Designing a minibinder against an Arcobacter organic solvent tolerance-like protein

The target was an organic solvent tolerance-like N-terminal domain-containing protein from an unclassified Arcobacter, possibly represented here by a single domain.

Target sequence: MMKYLISLLIITALFSQAKETPKNQLIIDAEQFEAHDNKGLSIFTGNVKMTRVKDKLDSDILEVYMTPLKKGASKQKRVVLKYIAIGNVSFEIFTKGKHYKGRGEKVIYKPTILEYEIIGKGSIKELTEDKTLIGDRIILNQTTGESKVSGNKNKPVRFIMQIESK

Starting sequence of the 82-residue minibinder: DDDKIYNPEYKVKDGKLVRVGVEVSDDAEPMVQRFKAPKDNLKSSINMGVELFNALGFIVLEVEVDEDDNSFTLTLVADDDD

In silico complex, binder last:
Amino acid sequence: MMKYLISLLIITALFSQAKETPKNQLIIDAEQFEAHDNKGLSIFTGNVKMTRVKDKLDSDILEVYMTPLKKGASKQKRVVLKYIAIGNVSFEIFTKGKHYKGRGEKVIYKPTILEYEIIGKGSIKELTEDKTLIGDRIILNQTTGESKVSGNKNKPVRFIMQIESK
Amino acid sequence: DDDKIYNPEYKVKDGKLVRVGVEVSDDAEPMVQRFKAPKDNLKSSINMGVELFNALGFIVLEVEVDEDDNSFTLTLVADDDD
């Protein structure tokens, strides 16, 4: 089953990415930044480029959902609940000596449950060992170590790996 | 007071909002990021931008507002104090 074979290789790298604390750099470039305070929603629009140390994400739109403000609250701690990158999404991650590149039409990350979802012509390639996962929907959960990959009848799930000749 | 843009952690200095009462490491390198807001969304965008970068693990040292360009500039340092 493709579901569990893939999780051993890819999820380890993604989990390491999530454990790293930003030391000195997070850059978000966009043509426009828009706030919707009552929804806790921030929207970056137009050639969005996010860089954290060496890790990169590009998209047409980046939405960030934070804890909504409660009516009458004078002081409230806010955390990020969800990130949604939309449109021509690509990313590049360096972790534990491995190099990952991925893409999709939409990427959702929920830091509270450590779950990534890649939707629409999704792919993740690990360039050190030349392993590739392709699917229309890829869900990676760092807490459980599980991964799920779905295709459709026209574009089945594909896992590509190098097999040693010896 | 409970003003959305201004609170006790900031004071106006030379036309900028400057964070007070925070200790920044000598080897910290501030980063500057500028954002353009939609018409009539500048104040909300400034407030949310400060809150977002705080939630992302940054201290916002300064906010500079350009009302003619409907943009604002954040000066940021990583909050790497334990």

No experimental measurements were involved, so all structures and effects on binding described here are computational predictions.

The first trial made the mutation G49->A in the binder's first helix, and predicted binding was improved. Glycine, which has no side chain, had only grazed the target's F33, whereas the methyl group of alanine rested against that aromatic ring. The gain probably came from filling a small gap with nonpolar surface, and alanine's greater tendency to form a helix may also have helped. This design became the running best.

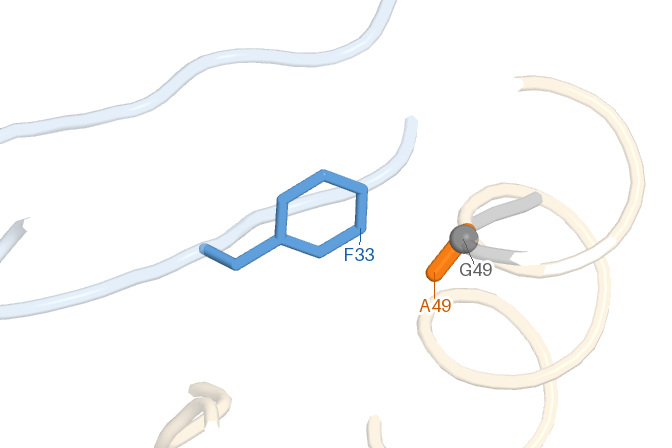
The binder's G49->A beside the target's F33, with the old side chain in gray, the new one in orange and target residues in blue. In every panel, a dashed line is a polar contact in that particular model; the description keeps to bonds found in a majority of the models.

Trial 2 tested N41->Q in the loop preceding that helix, and the variant ranked lower than the running best. The binder's N41 had formed a hydrogen bond to the backbone of the target's A35, but glutamine only brushed this residue. A hydrogen bond between the binder's S44 and the target's D37 also disappeared. Glutamine carries the same amide as asparagine on a longer chain, so the result suggests that the position of the polar group mattered here. N41 was retained.

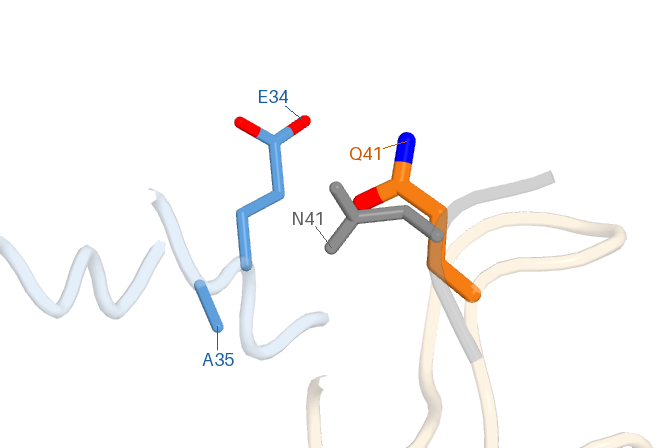
The binder's N41->Q, shown with target residues E34 and A35.

In trial 3, E29->T/A55->L greatly reduced predicted binding. The binder's loop residue E29 had only a marginal contact with the target's K23, and threonine made no lasting contact. In the first helix, A55 had lain at the fringe of the target's M66, R78 and V80, and the larger leucine pressed against M66 and R78. Elsewhere, the binder's M31 gained contact with the target's I27, and its S44 lost the bond to D37. These changes do not readily explain so large a decline. Neither mutation was tested alone, and both were dropped.

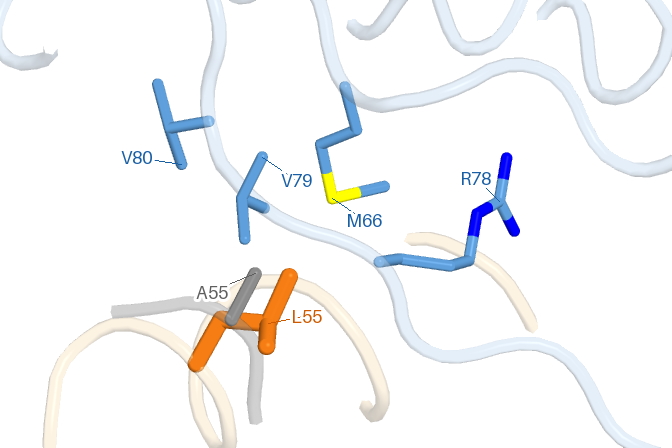
The binder's A55->L, shown with target residues M66, R78, V79 and V80.

With L52->F, the variant in trial 4 scored far below the running best. L52, in the binder's first helix, had nestled against a hydrophobic patch formed by the target's F44, V64 and M66. The phenylalanine variant could not be placed on the target with confidence, so its contacts could not be assessed. Both residues are nonpolar, but a broad, rigid ring may not fit a space that suits a branched aliphatic side chain. Leucine was kept.

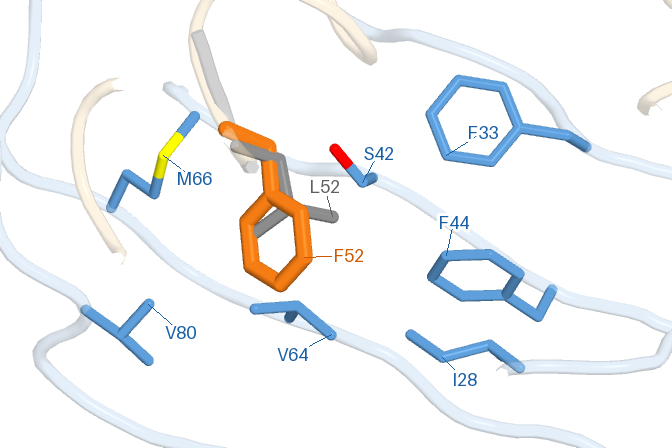
The binder's L52->F, overlaid on the earlier design's pose, with target residues including F33, F44, V64 and M66.

Trial 5 combined Q33->K/F35->Y in the binder's third strand, and the pair ranked higher than the running best. The binder's Q33 had touched the target's I27 and hydrogen-bonded to the backbone of I28. Lysine instead lay against the target's D29 and formed a salt bridge with it. At binder position 35, tyrosine preserved phenylalanine's contacts with the target's F33 and F44, added one with A30, and hydrogen-bonded to the backbone of I28. In effect, position 35 took over a polar contact while position 33 acquired an oppositely charged partner.

The neighboring contacts shifted as well. The binder's K36 gained a backbone-to-backbone hydrogen bond with the target's E31, its G57 bonded through the backbone to Q25, and its M31 met I27. The binder's S44 lost its bond to D37, and its E51 lay less closely against R78 while keeping their salt bridge. The added charge pair and closer strand pairing could account for the gain, although this trial could not divide the credit between the mutations. Both joined A49 in the running best.

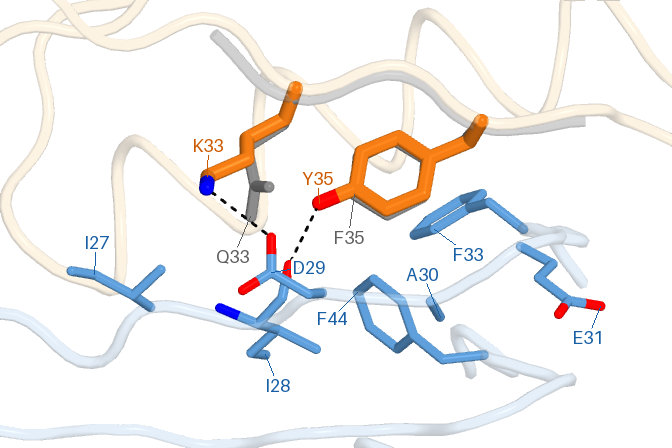
The binder's Q33->K/F35->Y, shown with target residues including I28, D29, A30, F33 and F44.

Trial 6 introduced G21->N/F58->Y, and predicted binding was essentially unchanged. Binder position 21, in a loop, had no persistent contact with the target as either residue. In the fourth strand, F58 had rested on the target's Q25 and L26. Tyrosine did the same and added a hydrogen bond to the backbone of L26, while the binder's L56 lost contact with L26. The pair was not adopted.

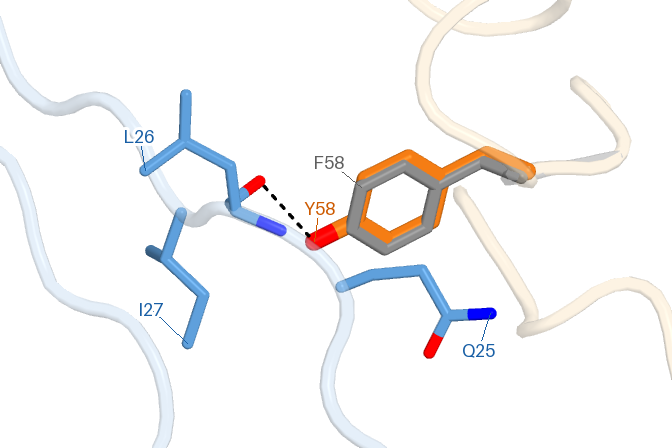
The binder's F58->Y, shown with target residues Q25, L26 and I27.

Trial 7 made F58->Y alone, and it too ranked about level with the running best. The ring again lay against the target's Q25 and L26, the hydrogen bond to L26 appeared, and the contact from the binder's L56 was lost. A hidden penalty from N21 was therefore unlikely to explain the preceding result. A new hydrogen bond can be worth little when its partners must give up bonds to water to form it, which may have been the case here. F58 stayed.

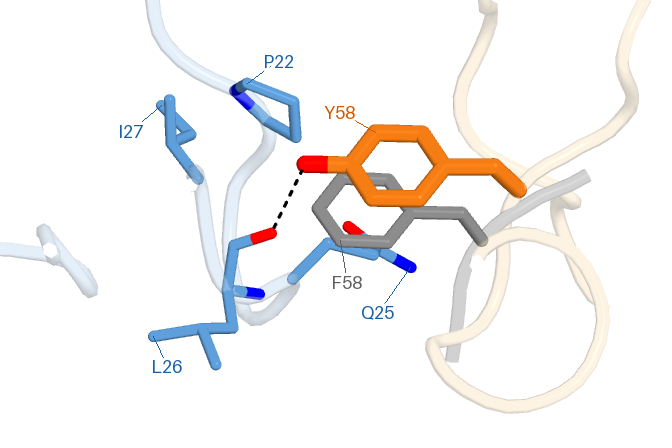
The binder's F58->Y, shown with target residues P22, Q25, L26 and I27.

In trial 8, S45->Y in the binder's first helix made no appreciable difference to predicted binding. Serine had touched the target's F33 and hydrogen-bonded to the backbone at F33 and A35. Tyrosine gave up those bonds and spread across F33, E34 and A35. The binder's F53 gained contact with the target's F44, but its N41 lost the bond to A35, and its M48 drew away from F33 and M66. The broader surface of the ring seems to have roughly offset the losses, and serine was retained.

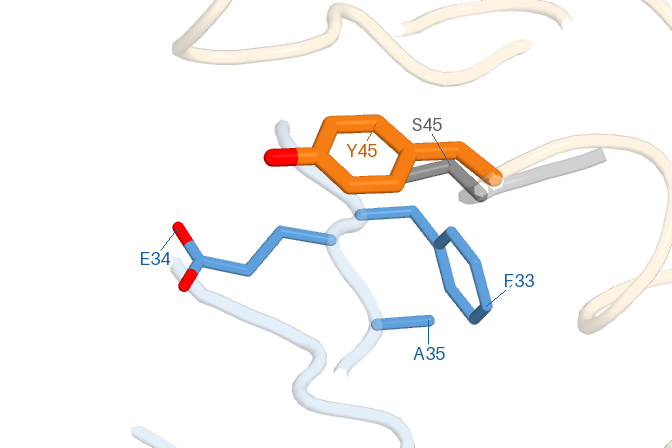
The binder's S45->Y, shown with target residues F33, E34 and A35.

The variant in trial 9, F58->Y/D82->N, scored about the same as the running best. Tyrosine again kept the ring contacts with the target's Q25 and L26 and bonded to the L26 backbone. The binder's C-terminal residue, 82, made no stable contact as either aspartate or asparagine, consistent with the lack of effect from removing its side-chain charge. Neither mutation was kept.

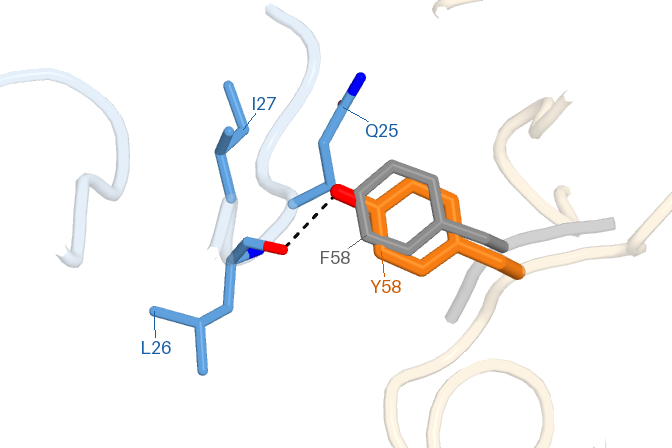
The binder's F58->Y beside target residues Q25, L26 and I27.

Trial 10 changed loop residues near the binder's N-terminus with K4->E/E9->D, leaving predicted binding much as before. Position 4 did not engage the target with either charge. The binder's E9 had formed a salt bridge with the target's K75, which the shorter aspartate did not maintain. That bridge apparently contributed little, as is common for charge pairs between flexible loops. The running best stood.

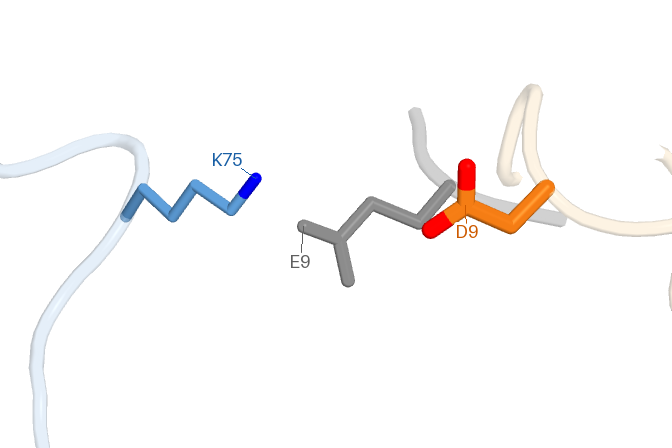
The binder's E9->D, shown with the target's K75.

In trial 11, A49->Q sharply reduced predicted binding. The binder's alanine had sat against the target's F33, and with glutamine in its place no reliable arrangement of the complex emerged. One plausible reason is that a polar amide was brought against a hydrophobic surface with no partner for its hydrogen bonds, although there were no modelled contacts to confirm this. A49 was retained.

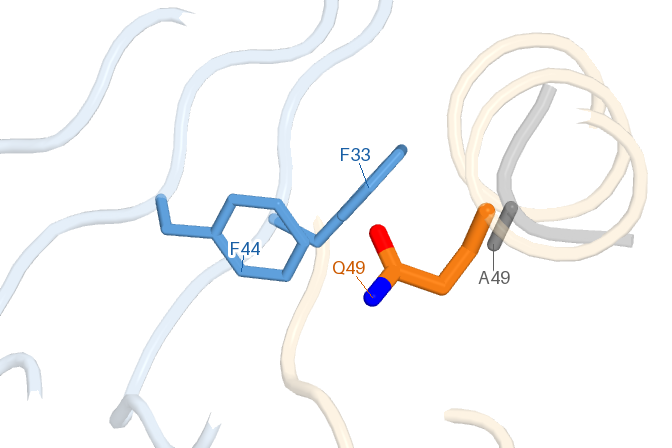
The binder's A49->Q, overlaid on the earlier design's pose, with target residues F33 and F44.

Trial 12 paired K43->F/F58->Y, and the ranking hardly moved. Although binder position 43 lies in the helix that meets the target, neither lysine nor phenylalanine made a sustained contact there. An added hydrophobic group offers little to an interface unless it reaches the other protein. The binder's Y58 repeated its interactions with the target's Q25 and L26 and also touched P22. The pair was set aside.

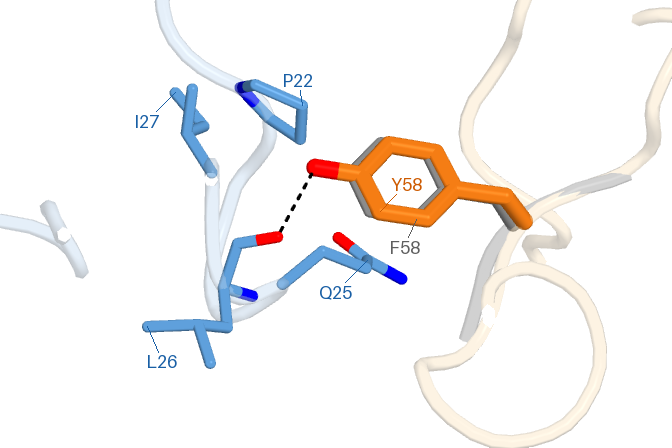
The binder's F58->Y beside target residues P22, Q25, L26 and I27.

Predicted binding was likewise unchanged by V32->S/F58->Y in trial 13. The binder's V32 lies in the third strand between the contacting residues M31 and K33, but neither it nor serine engaged the target. This fits the alternating direction of side chains along a strand. Tyrosine at 58 once more rested on the target's Q25 and L26 and bonded to the L26 backbone. Neither mutation was carried forward.

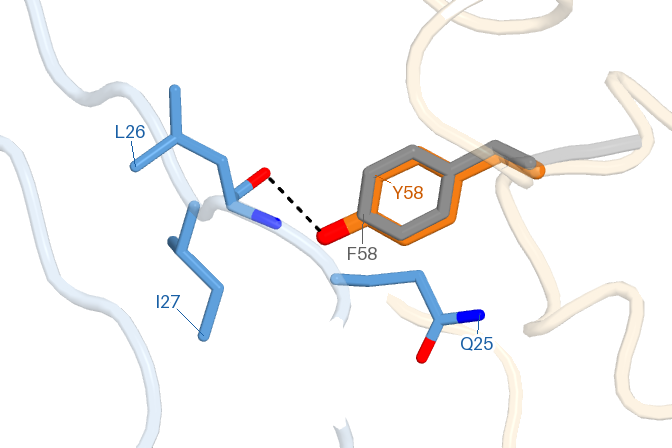
The binder's F58->Y, with the target's Q25, L26 and I27 nearby.

Trial 14 tested Y35->F/A78->P, which scored on a par with the running best. Removing the hydroxyl at binder position 35 eliminated the hydrogen bond to the target's I28, but the ring stayed against A30, F33 and F44. In the binder's fifth strand, proline made firmer contact with the target's Q25 than A78 had. The binder's L56 also gained a backbone-to-backbone bond with L26 and a contact with I28, and its F53 reached F44. The hydroxyl thus appeared dispensable in this combination, though the new contacts may have compensated for it. Y35 and A78 remained.

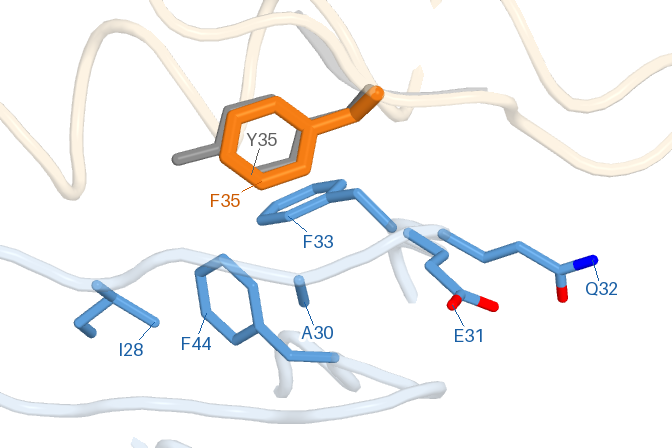
The binder's Y35->F, shown with target residues including I28, A30, F33 and F44.

In trial 15, E29->D/E51->A left predicted binding about where it was. The binder's E29 lost a glancing contact with the target's A18 on becoming aspartate. In the first helix, E51 had formed a salt bridge with the target's R78, whereas alanine only skimmed M66 and R78. Like the bridge to K75, this charge pair seemed to carry little of the interface. The running best was kept.

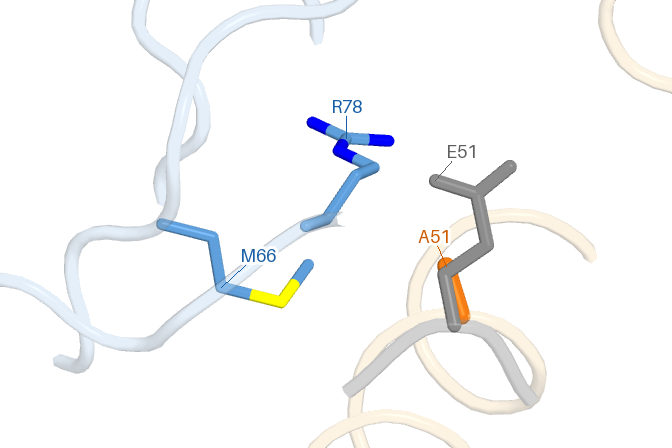
The binder's E51->A, shown with target residues M66 and R78.

The variant in trial 16, E9->H/F58->I, ranked lower than the running best. Histidine lost the salt bridge to the target's K75. Isoleucine kept contact with the target's L26 but not Q25, and the binder's G57 lost its backbone bond to Q25. New contacts from the binder's E29 to Q25 and from its M48 to S42 did not make up the difference. Because the K75 bridge had been lost without penalty in trial 10, removal of the aromatic ring at 58 is the likelier cause, though it was not isolated. Both mutations were dropped.

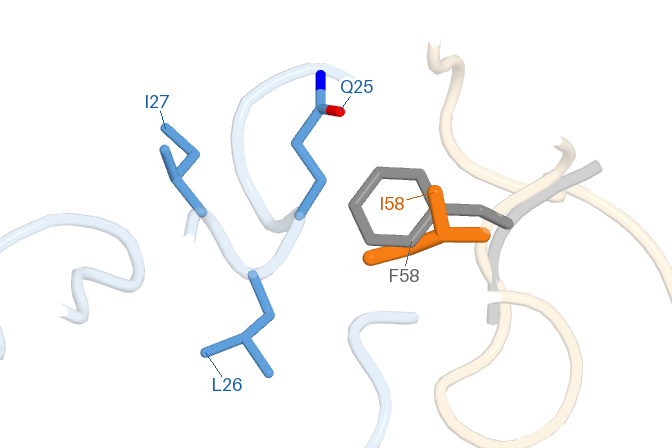
The binder's F58->I, shown with target residues Q25, L26 and I27.

Trial 17 introduced K33->E/A49->L, and predicted binding was reduced. Reversing the charge at binder position 33 removed the salt bridge with the target's D29. Glutamate instead touched I27 and bonded to the I28 backbone, as the original glutamine had. Leucine at 49 contacted the target's F44 as well as F33, so a larger nonpolar side chain could at least be accommodated in the model.

Along the third strand, the binder's K36 lost its bond to the target's E31, its Y35 left A30, and its M31 moved from I27 back to Q25. The binder's S44 regained its bond to D37, and its F53 met L26. Much of this reversed the changes seen in trial 5, which points toward the loss of lysine, but leucine may have shared responsibility. K33 and A49 were retained.

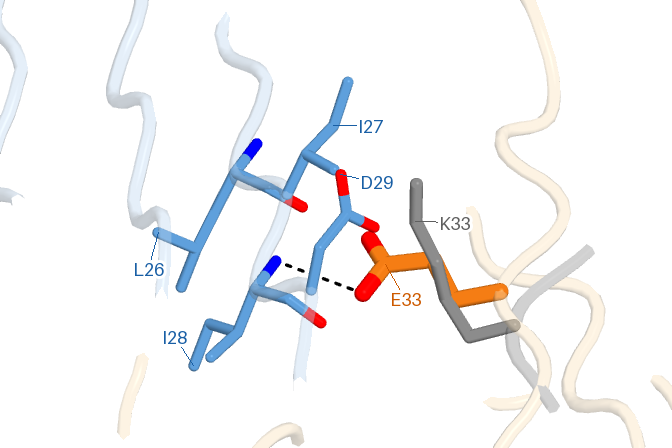
The binder's K33->E, shown with target residues L26, I27, I28 and D29.

In trial 18, N41->Y scored below the running best. The hydrogen bond from the binder's asparagine to the backbone of the target's A35 was lost, and tyrosine found no steady contact in return. Together with the glutamine result, this suggests that the loop position suited a short polar side chain able to meet that backbone. N41 was kept.

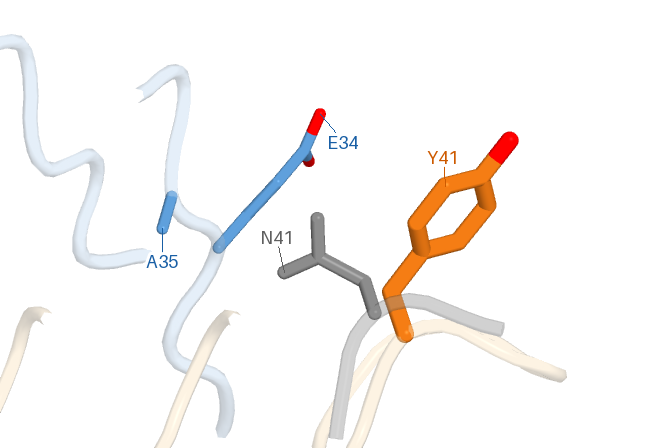
The binder's N41->Y, shown with target residues E34 and A35.

The best design overall was the one reached in trial 5, carrying Q33->K/F35->Y/G49->A. It ranked far higher than the starting design, and its interface was predicted with confidence.

Final sequence: DDDKIYNPEYKVKDGKLVRVGVEVSDDAEPMVKRYKAPKDNLKSSINMAVELFNALGFIVLEVEVDEDDNSFTLTLVADDDD

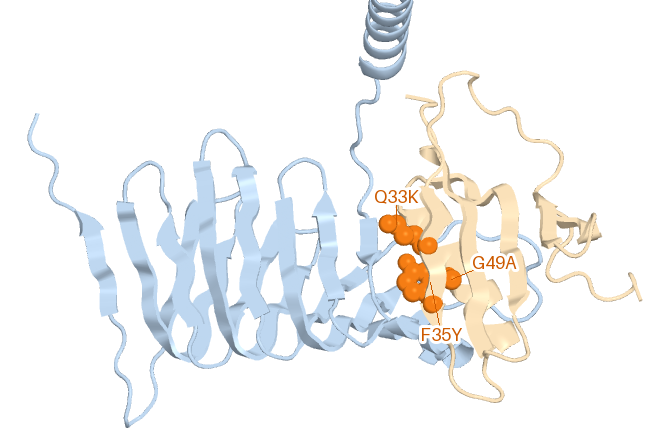
The final complex, with the target in pale blue, the binder in pale orange and the side chains that differ from the start as orange spheres.

For this target, the predictions favor a close nonpolar fit to F33, F44, V64 and M66, supplied by the binder's Y35, M48, A49, L52 and F72. Alanine is preferred at binder position 49 and leucine at 52, with an aromatic ring at 35, where the hydroxyl may be optional. Either phenylalanine or tyrosine suits position 58, against the target's Q25 and L26. Among the polar contacts, the predictions favor lysine at 33 facing the target's D29, backbone pairing from K36 to the target's E31 and F33, and asparagine at 41 beside A35. Position 45 accepts serine or tyrosine, and the salt bridges from binder positions 9 and 51 appear expendable.

The clearest substitutions to avoid are glutamine at 49, phenylalanine at 52, and glutamine or tyrosine at 41. The predictions also disfavor E29->T/A55->L, E9->H/F58->I and K33->E/A49->L, each judged only as a pair. Little predicted benefit came from changing residues that did not reach the target, or from adding a hydrogen bond where an aromatic ring already fitted.